The target is an Ig-like domain-containing protein from Streptomyces: MLASVSAGPAGAAGVNTADCRTPGGGAGGTLNWGYTGKTKLGLVGLSAHDLTADGAWVRVRLDIVTGSGKRVTYSWRANRDGAGTTKRWKTYASESSGIVSARVEAQKVKGSSPVSSCYSRKAYNPYY

The starting design is a 64-residue minibinder: MLELAELDISGLSPWARDFLSWLLDWYNELRSSSSSSSEEQAALASIILEAYRRIAEREKEEKE

This is the structural model for those sequences.
Amino acid sequence: MLASVSAGPAGAAGVNTADCRTPGGGAGGTLNWGYTGKTKLGLVGLSAHDLTADGAWVRVRLDIVTGSGKRVTYSWRANRDGAGTTKRWKTYASESSGIVSARVEAQKVKGSSPVSSCYSRKAYNPYY
Amino acid sequence: MLELAELDISGLSPWARDFLSWLLDWYNELRSSSSSSSEEQAALASIILEAYRRIAEREKEEKE
């Protein structure tokens, strides 16, 4: 049995899936990924899950470690559509020094104030 | 070998159908794009097939 069983939908999705839930369970994020080279995530799928009806909204972002060891965080993607909703985005990432790993960060936000956050497990690049 | 054309998602939960449809739409976008590579297409196909297998197995268990 997986000790890190995530909220149902995202946790059942497959091999190239990493997710997290904030403490208290109000927000979640999912990363689906496909590495296409040492320097490139040709496929990045991000999902933002809003799990509670408390006026908060959810944001997610891609968070990588480059070949030089630097942490790079990408633009936030917002789900403001209300509790019980999921929004998804398709994108990509490239870094000239290489991409060693990627993960999703999710935050529950009230107004403009982030109130909790989580990080998924790291997705390591087999081409690196 | 299960192929994407053979997938039947009609018996899955609404969430599962929404998620897998989103991935399949993405795959079709890549296939029609002149800028996508065969590696990207193959990677996404693999992601979809594994997602389908895991979701179908989990939802079958929930019905038992």

All structures and binding outcomes here come from prediction, and none has been measured.

Q: Before E40R goes on an order sheet, is it predicted to hurt binding?

A: No, it is predicted to help. The starting design has no reliable placement on the target. With Arg40 in helix 2, the binder rests against target Gly42 and hydrogen-bonds to its backbone. Either that bond or the removal of a negative charge could be responsible. This variant becomes the reference, the design on which further changes are made.

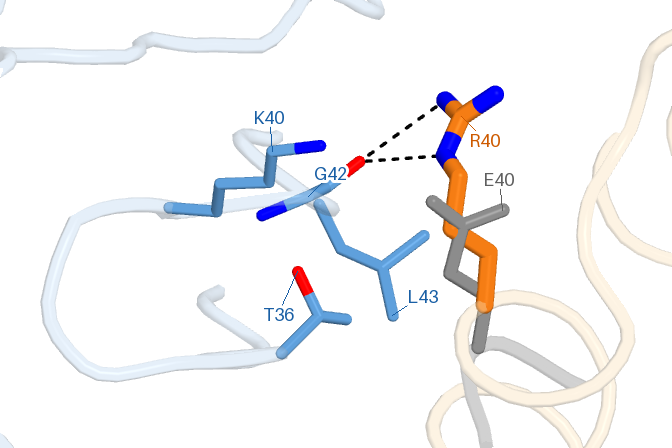
E40R is shown with the old side chain gray, the new one orange, and target Thr36, Lys40, Gly42 and Leu43 blue. Each close-up shows one of several predicted models, with close polar atoms joined by dashes; the text counts only contacts that most of the models share.

Q: Is W15I/R40Q/R58F likely to strengthen binding?

A: No, the prediction is about neutral, and the reference stays. Ile15 keeps target Pro9 but loses tryptophan's contacts with Ala7 and Gly8, while Phe58 meets target Ala12. Gln40 preserves the bond to target Gly42, so that bond does not require arginine.

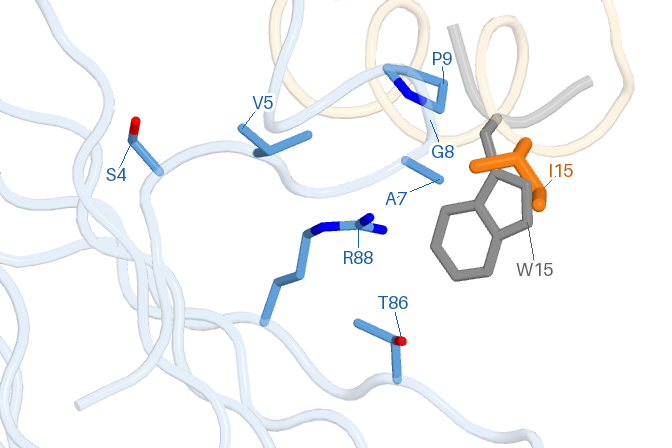
W15I is shown near target Ala7, Gly8 and Pro9.

Q: What impact does R58Q have on predicted binding strength?

A: Essentially none, so it is not kept. Binder position 58, in helix 2, trades a glancing contact with target Gly11 for one with Ala12, and seems to contribute little in this pose.

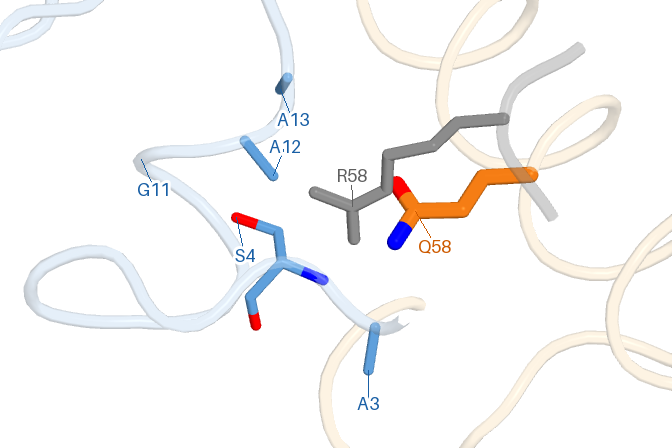
R58Q is shown near target Gly11, Ala12 and Ala13.

Q: Is modelled binding enhanced by M1Q?

A: Yes, it is enhanced, and Gln1 joins the reference. Neither methionine nor glutamine at this end of the binder touches the target consistently, so the contacts do not explain the gain.

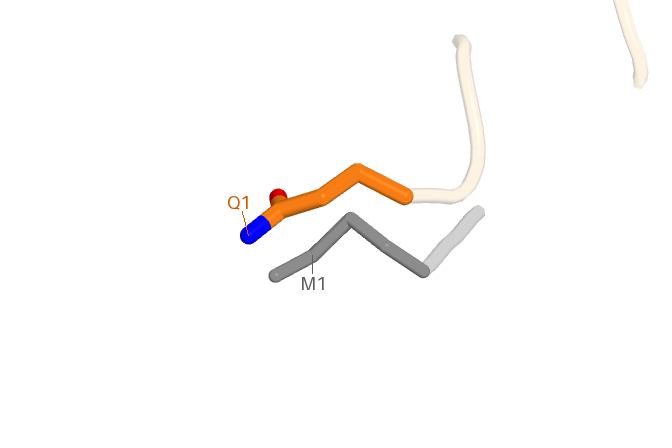
M1Q is shown with no target residue close enough to draw.

Q: Suppose someone swaps in W22I/D25V/L30R. Would that be a predicted upgrade?

A: No, a large downgrade, with no dependable pose left. In the reference, Trp22 of helix 1 lies against target Gly45, Arg88 and Lys90, whereas binder Asp25 and Leu30 only graze the surface. A broad ring can cover glycine and the long stems of basic side chains, so its loss is the likeliest cause, though it is not tested alone.

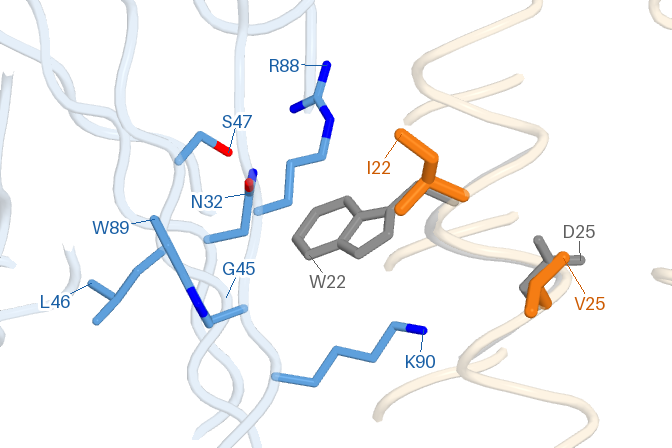
W22I and D25V are overlaid on the earlier pose, near target Gly45, Arg88 and Lys90.

Q: Would W22E/E39L/A51L be expected to mature affinity?

A: No, predicted affinity erodes sharply, and the placement again becomes uncertain. Binder Glu39 and Ala51 have only marginal contacts to lose, which points once more to Trp22. Glutamate might seem a match for target Arg88 and Lys90, but opposite charge apparently cannot replace the ring here.

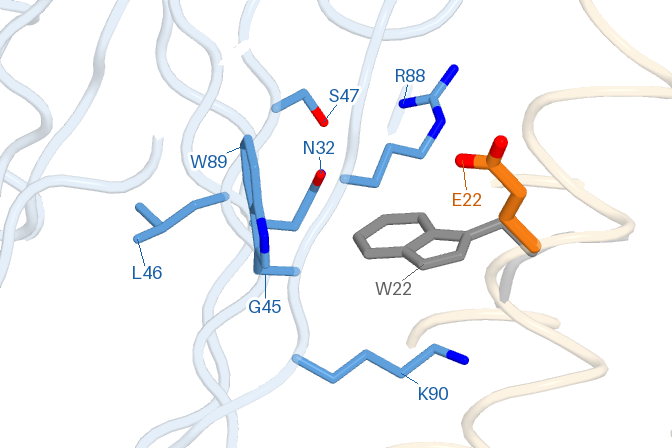
W22E is overlaid on the earlier pose, near target Gly45, Arg88 and Lys90.

Q: Before anyone orders D25L/E50F/R54H, should we expect it to hurt binding?

A: Yes, predicted binding suffers, and the reference stands. The binder adopts another pose, in which Leu25 lies against target Leu43 and Lys90. Helix 2, however, gives up the contacts of Glu50 with target Val15 and of Arg54 with target Ala13. Phe50 merely brushes the target and His54 has no regular partner, so those losses may outweigh the gain.

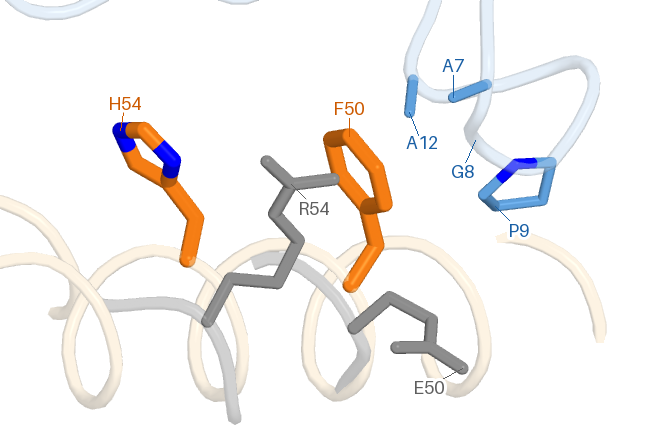
R54H and E50F are shown near target Pro9 and Ala12, with the old binder overlaid on the new pose.

Q: Is A16G/F19E/R54Y likely to strengthen binding?

A: Yes, stronger binding is predicted, in a different pose, and all three changes carry forward. Where Phe19 simply leans on target Asn32 and Arg88, Glu19 hydrogen-bonds to Asn32 and Ser47, forms a salt bridge with Arg88 and touches Thr30. An acid plausibly suits this polar patch better than a nonpolar ring.

Binder Tyr54 lies along target strand residues Thr17, Ala18 and Asp19, hydrogen-bonding to both the backbone and side chain of Asp19. Like the alanine it replaces, binder Gly16 makes no lasting contact. No single change can be given the credit.

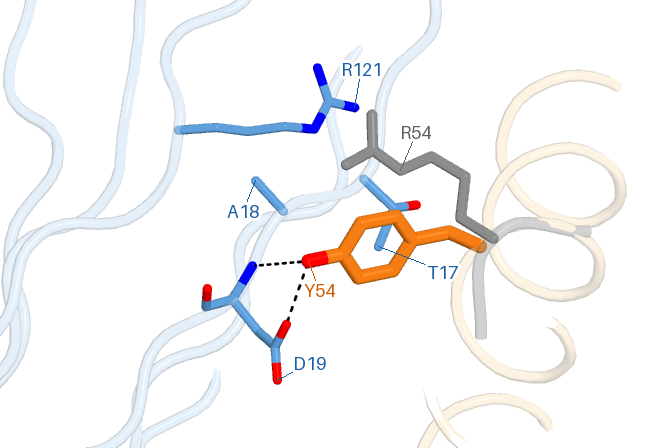
R54Y is shown near target Thr17, Ala18 and Asp19, with the old binder overlaid on the new pose.

Q: How does E50N affect computed binding strength?

A: It decreases, so Glu50 stays. The binder's glutamate reaches target Val15 and Asn16, while the shorter, uncharged asparagine reaches only Val15. Length, charge or both may matter.

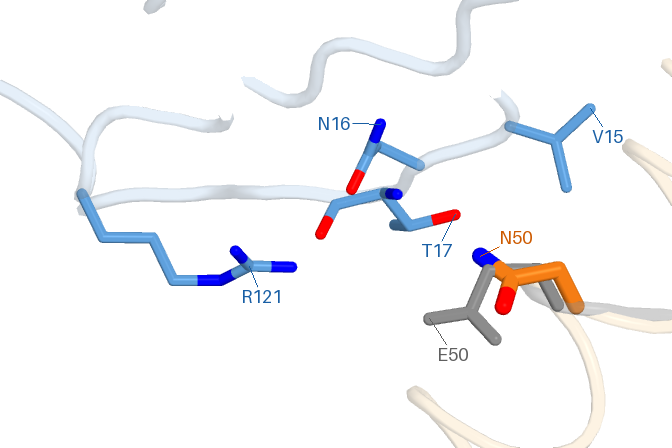
E50N is shown near target Val15, Asn16 and Arg121.

Q: Does E50L enhance predicted binding?

A: No, it greatly diminishes it, leaving no convincing pose. Leucine looks a reasonable partner for target Val15, but it cannot offer a polar tip near Asn16. Together with the asparagine and phenylalanine variants, this suggests that binder position 50 needs both reach and polarity, perhaps the negative charge itself.

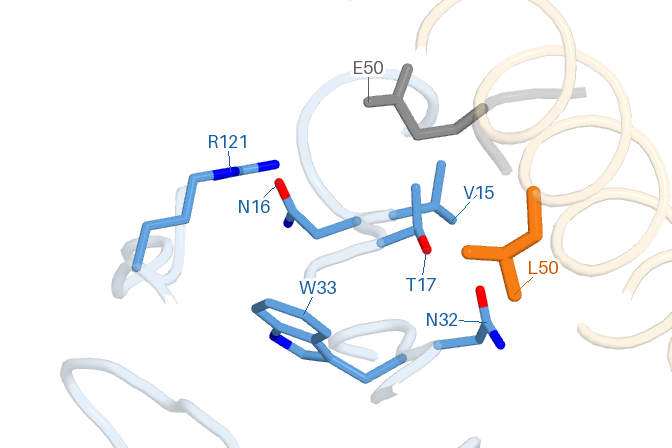
E50L is shown near target Val15, Asn16, Thr17 and Arg121.

Q: Suppose D18E goes in. Would that upgrade modelled binding?

A: No, it is more of a wash, and is not kept. Asp18 in helix 1 hydrogen-bonds through its own backbone to target Arg88. Glu18 only skims that arginine, at no evident cost.

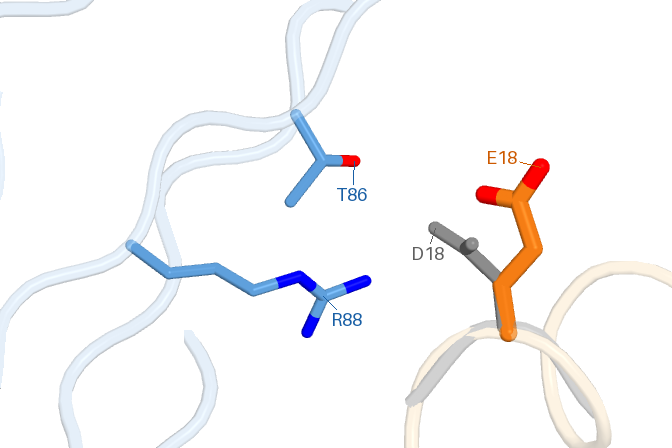
D18E is shown beside target Thr86 and Arg88.

Q: Would D18S count as a predicted affinity-maturing change?

A: No, computed affinity stays about flat, and Asp18 remains. Ser18 keeps the backbone bond to target Arg88 and also bonds through its side chain. An added hydrogen bond need not pay, perhaps because it only replaces one with water.

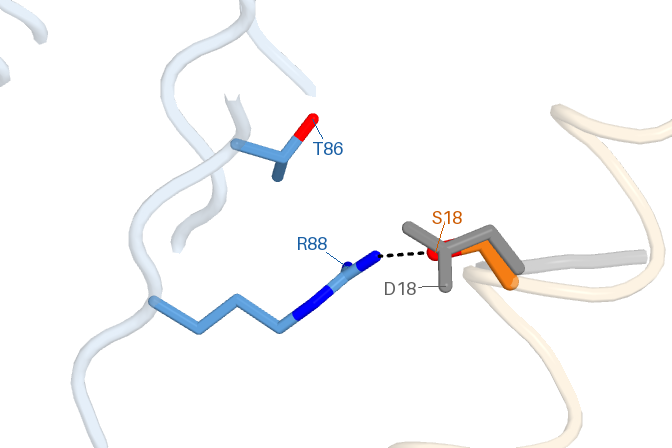
D18S is shown beside target Thr86 and Arg88.

Q: Before L30M/S46A/R58K goes out for synthesis, is it predicted to harm binding?

A: No, it is predicted to help, and it becomes the reference. Arg58 forms a salt bridge with target Asp19 but sits near the like charge of target Arg21. Lys58 keeps the bridge and nestles against Asp19 without that close approach, which may ease repulsion. Met30 just reaches target Leu43, and Ala46, a better helix former than serine, keeps the contact with target Val15. Any of these could contribute.

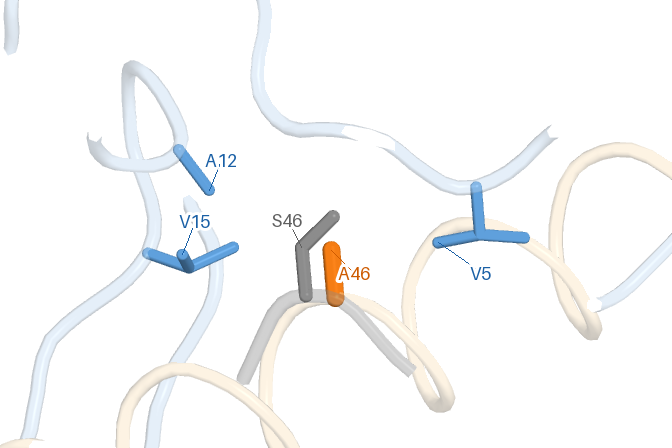
S46A is shown near target Val5, Ala12 and Val15.

Q: Is L2K/I47R/K58E likely to tighten binding?

A: No, it is predicted to weaken it severely, and no trustworthy pose emerges. Ile47 in helix 2 sits among target Val15, Asn32, Trp33, Gly34 and Leu43, where a long, charged arginine probably fits poorly. Glu58 would also face target Asp19 with a like charge in place of a salt bridge. Binder Leu2 hardly meets the target, making it the least likely culprit, but the effects cannot be separated.

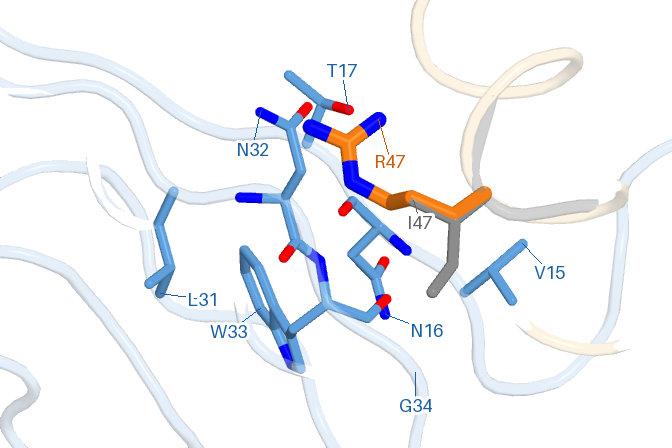
I47R is overlaid on the earlier pose, near target Val15, Asn32, Trp33 and Gly34.

Q: What does E29M do to predicted binding strength?

A: It lowers it, so the change is dropped. Glu29 in helix 1 forms a salt bridge with target Lys90, while neutral methionine finds no consistent partner. The lost charge pair is the natural explanation.

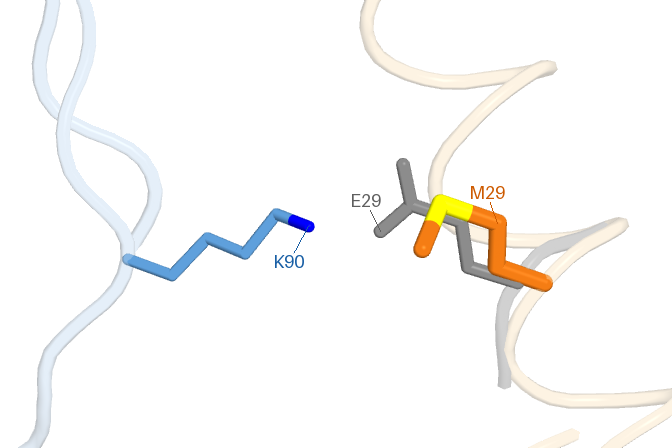
E29M is shown beside target Lys90.

Q: Is computed binding enhanced in the W15L variant?

A: Yes, and Leu15 enters the reference. Leucine still rests on target His49, although tryptophan's hydrogen bond to it is gone, and binder Trp22 gains contact with target Trp89. In this pose, a less bulky residue may let helix 1 settle more closely.

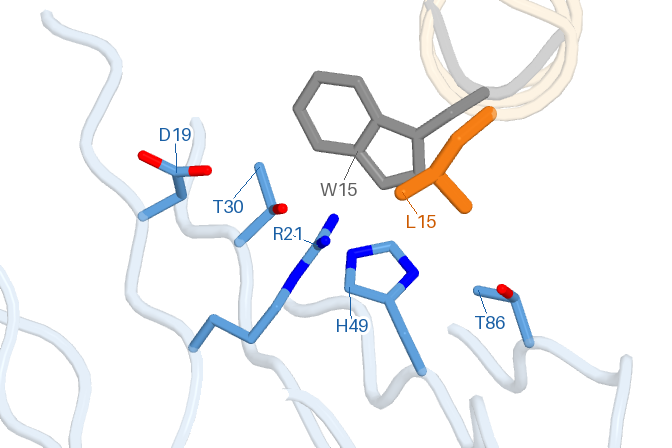
W15L is shown near target Arg21, Thr30 and His49.

Q: Suppose we swap in A43L/E64Q. Is that an upgrade for predicted binding?

A: Yes, an upgrade, and both changes are kept. Binder Ala43 scarcely reaches target Val15 and Leu43. The larger leucine presses against target Leu43, and binder Met30 now does too. Position 64 makes no regular contact before or after, so fuller hydrophobic packing is the likelier cause, though no variant isolates it.

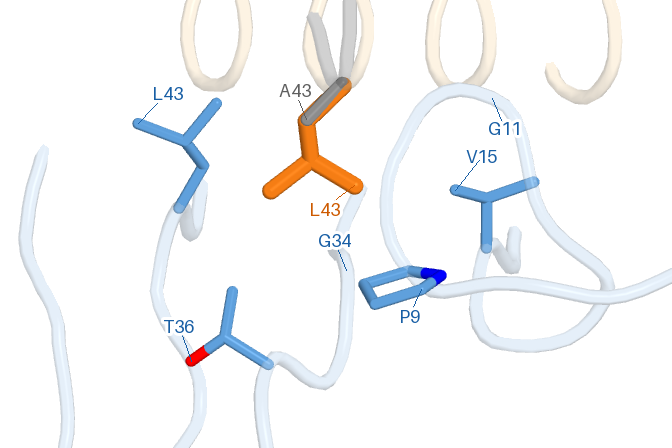
A43L is shown near target Val15, Thr36 and Leu43.

Q: Would L15R be expected to mature affinity?

A: No, predicted affinity stays about level, and Leu15 remains. Arg15 gives up the contact with target His49 and approaches the positive charge of target Arg21, while binder Tyr54 loses its bond to the backbone of target Asp19. These contacts look unfavorable and do not explain the even result.

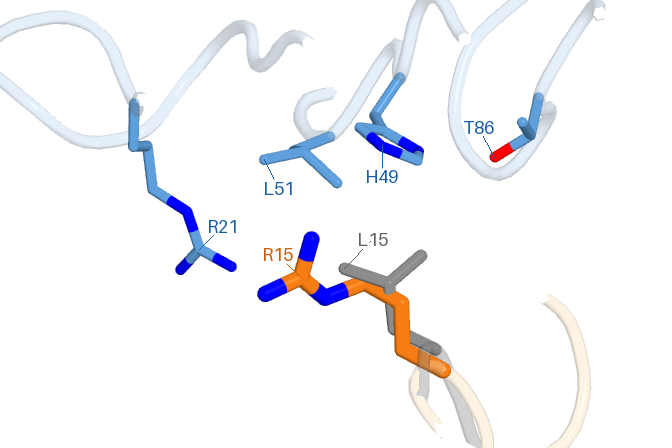
L15R is shown near target Arg21, His49 and Leu51.

The best design overall carries M1Q/W15L/A16G/F19E/L30M/E40R/A43L/S46A/R54Y/R58K/E64Q. Its interface is modelled with confidence, and it is predicted to bind far better than the start.

Its sequence is: QLELAELDISGLSPLGRDELSWLLDWYNEMRSSSSSSSERQALLAAIILEAYRYIAEKEKEEKQ

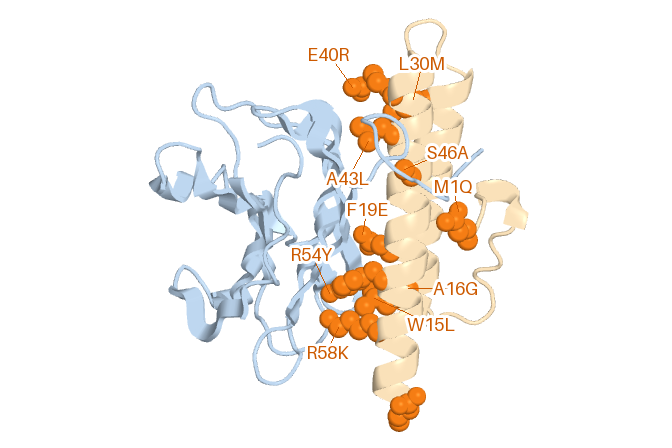
The final complex is shown with the target pale blue, the binder pale orange and side chains that differ from the start as orange spheres.

What, then, does this target want? The predictions favor two helices with a hydrophobic center and matched polar edges. On helix 1, they favor large aromatics: Trp22 over target Gly45 and Arg88 to Lys90, and Trp26, never varied, against target Leu43, Val44 and Lys90. On helix 2, they favor nonpolar Ile47 between target Val15 and Leu43. Binder Met30, Leu43 and Leu44 complete the cover of that target leucine.

Around this center, the predictions favor acids at binder positions 19 and 29, facing target Arg88 and Lys90, and glutamate at 50, beside target Val15 and Asn16. Binder Tyr54 and Lys58 engage target Asp19, although each arrives alongside other changes. Binder positions 15 and 18 are more permissive, with leucine preferred to tryptophan at 15.

The changes to avoid are those that remove the charge of binder Glu29 or Glu50 and, judging from combined variants, those that replace Trp22, put a charge at position 47 or set an acid opposite target Asp19.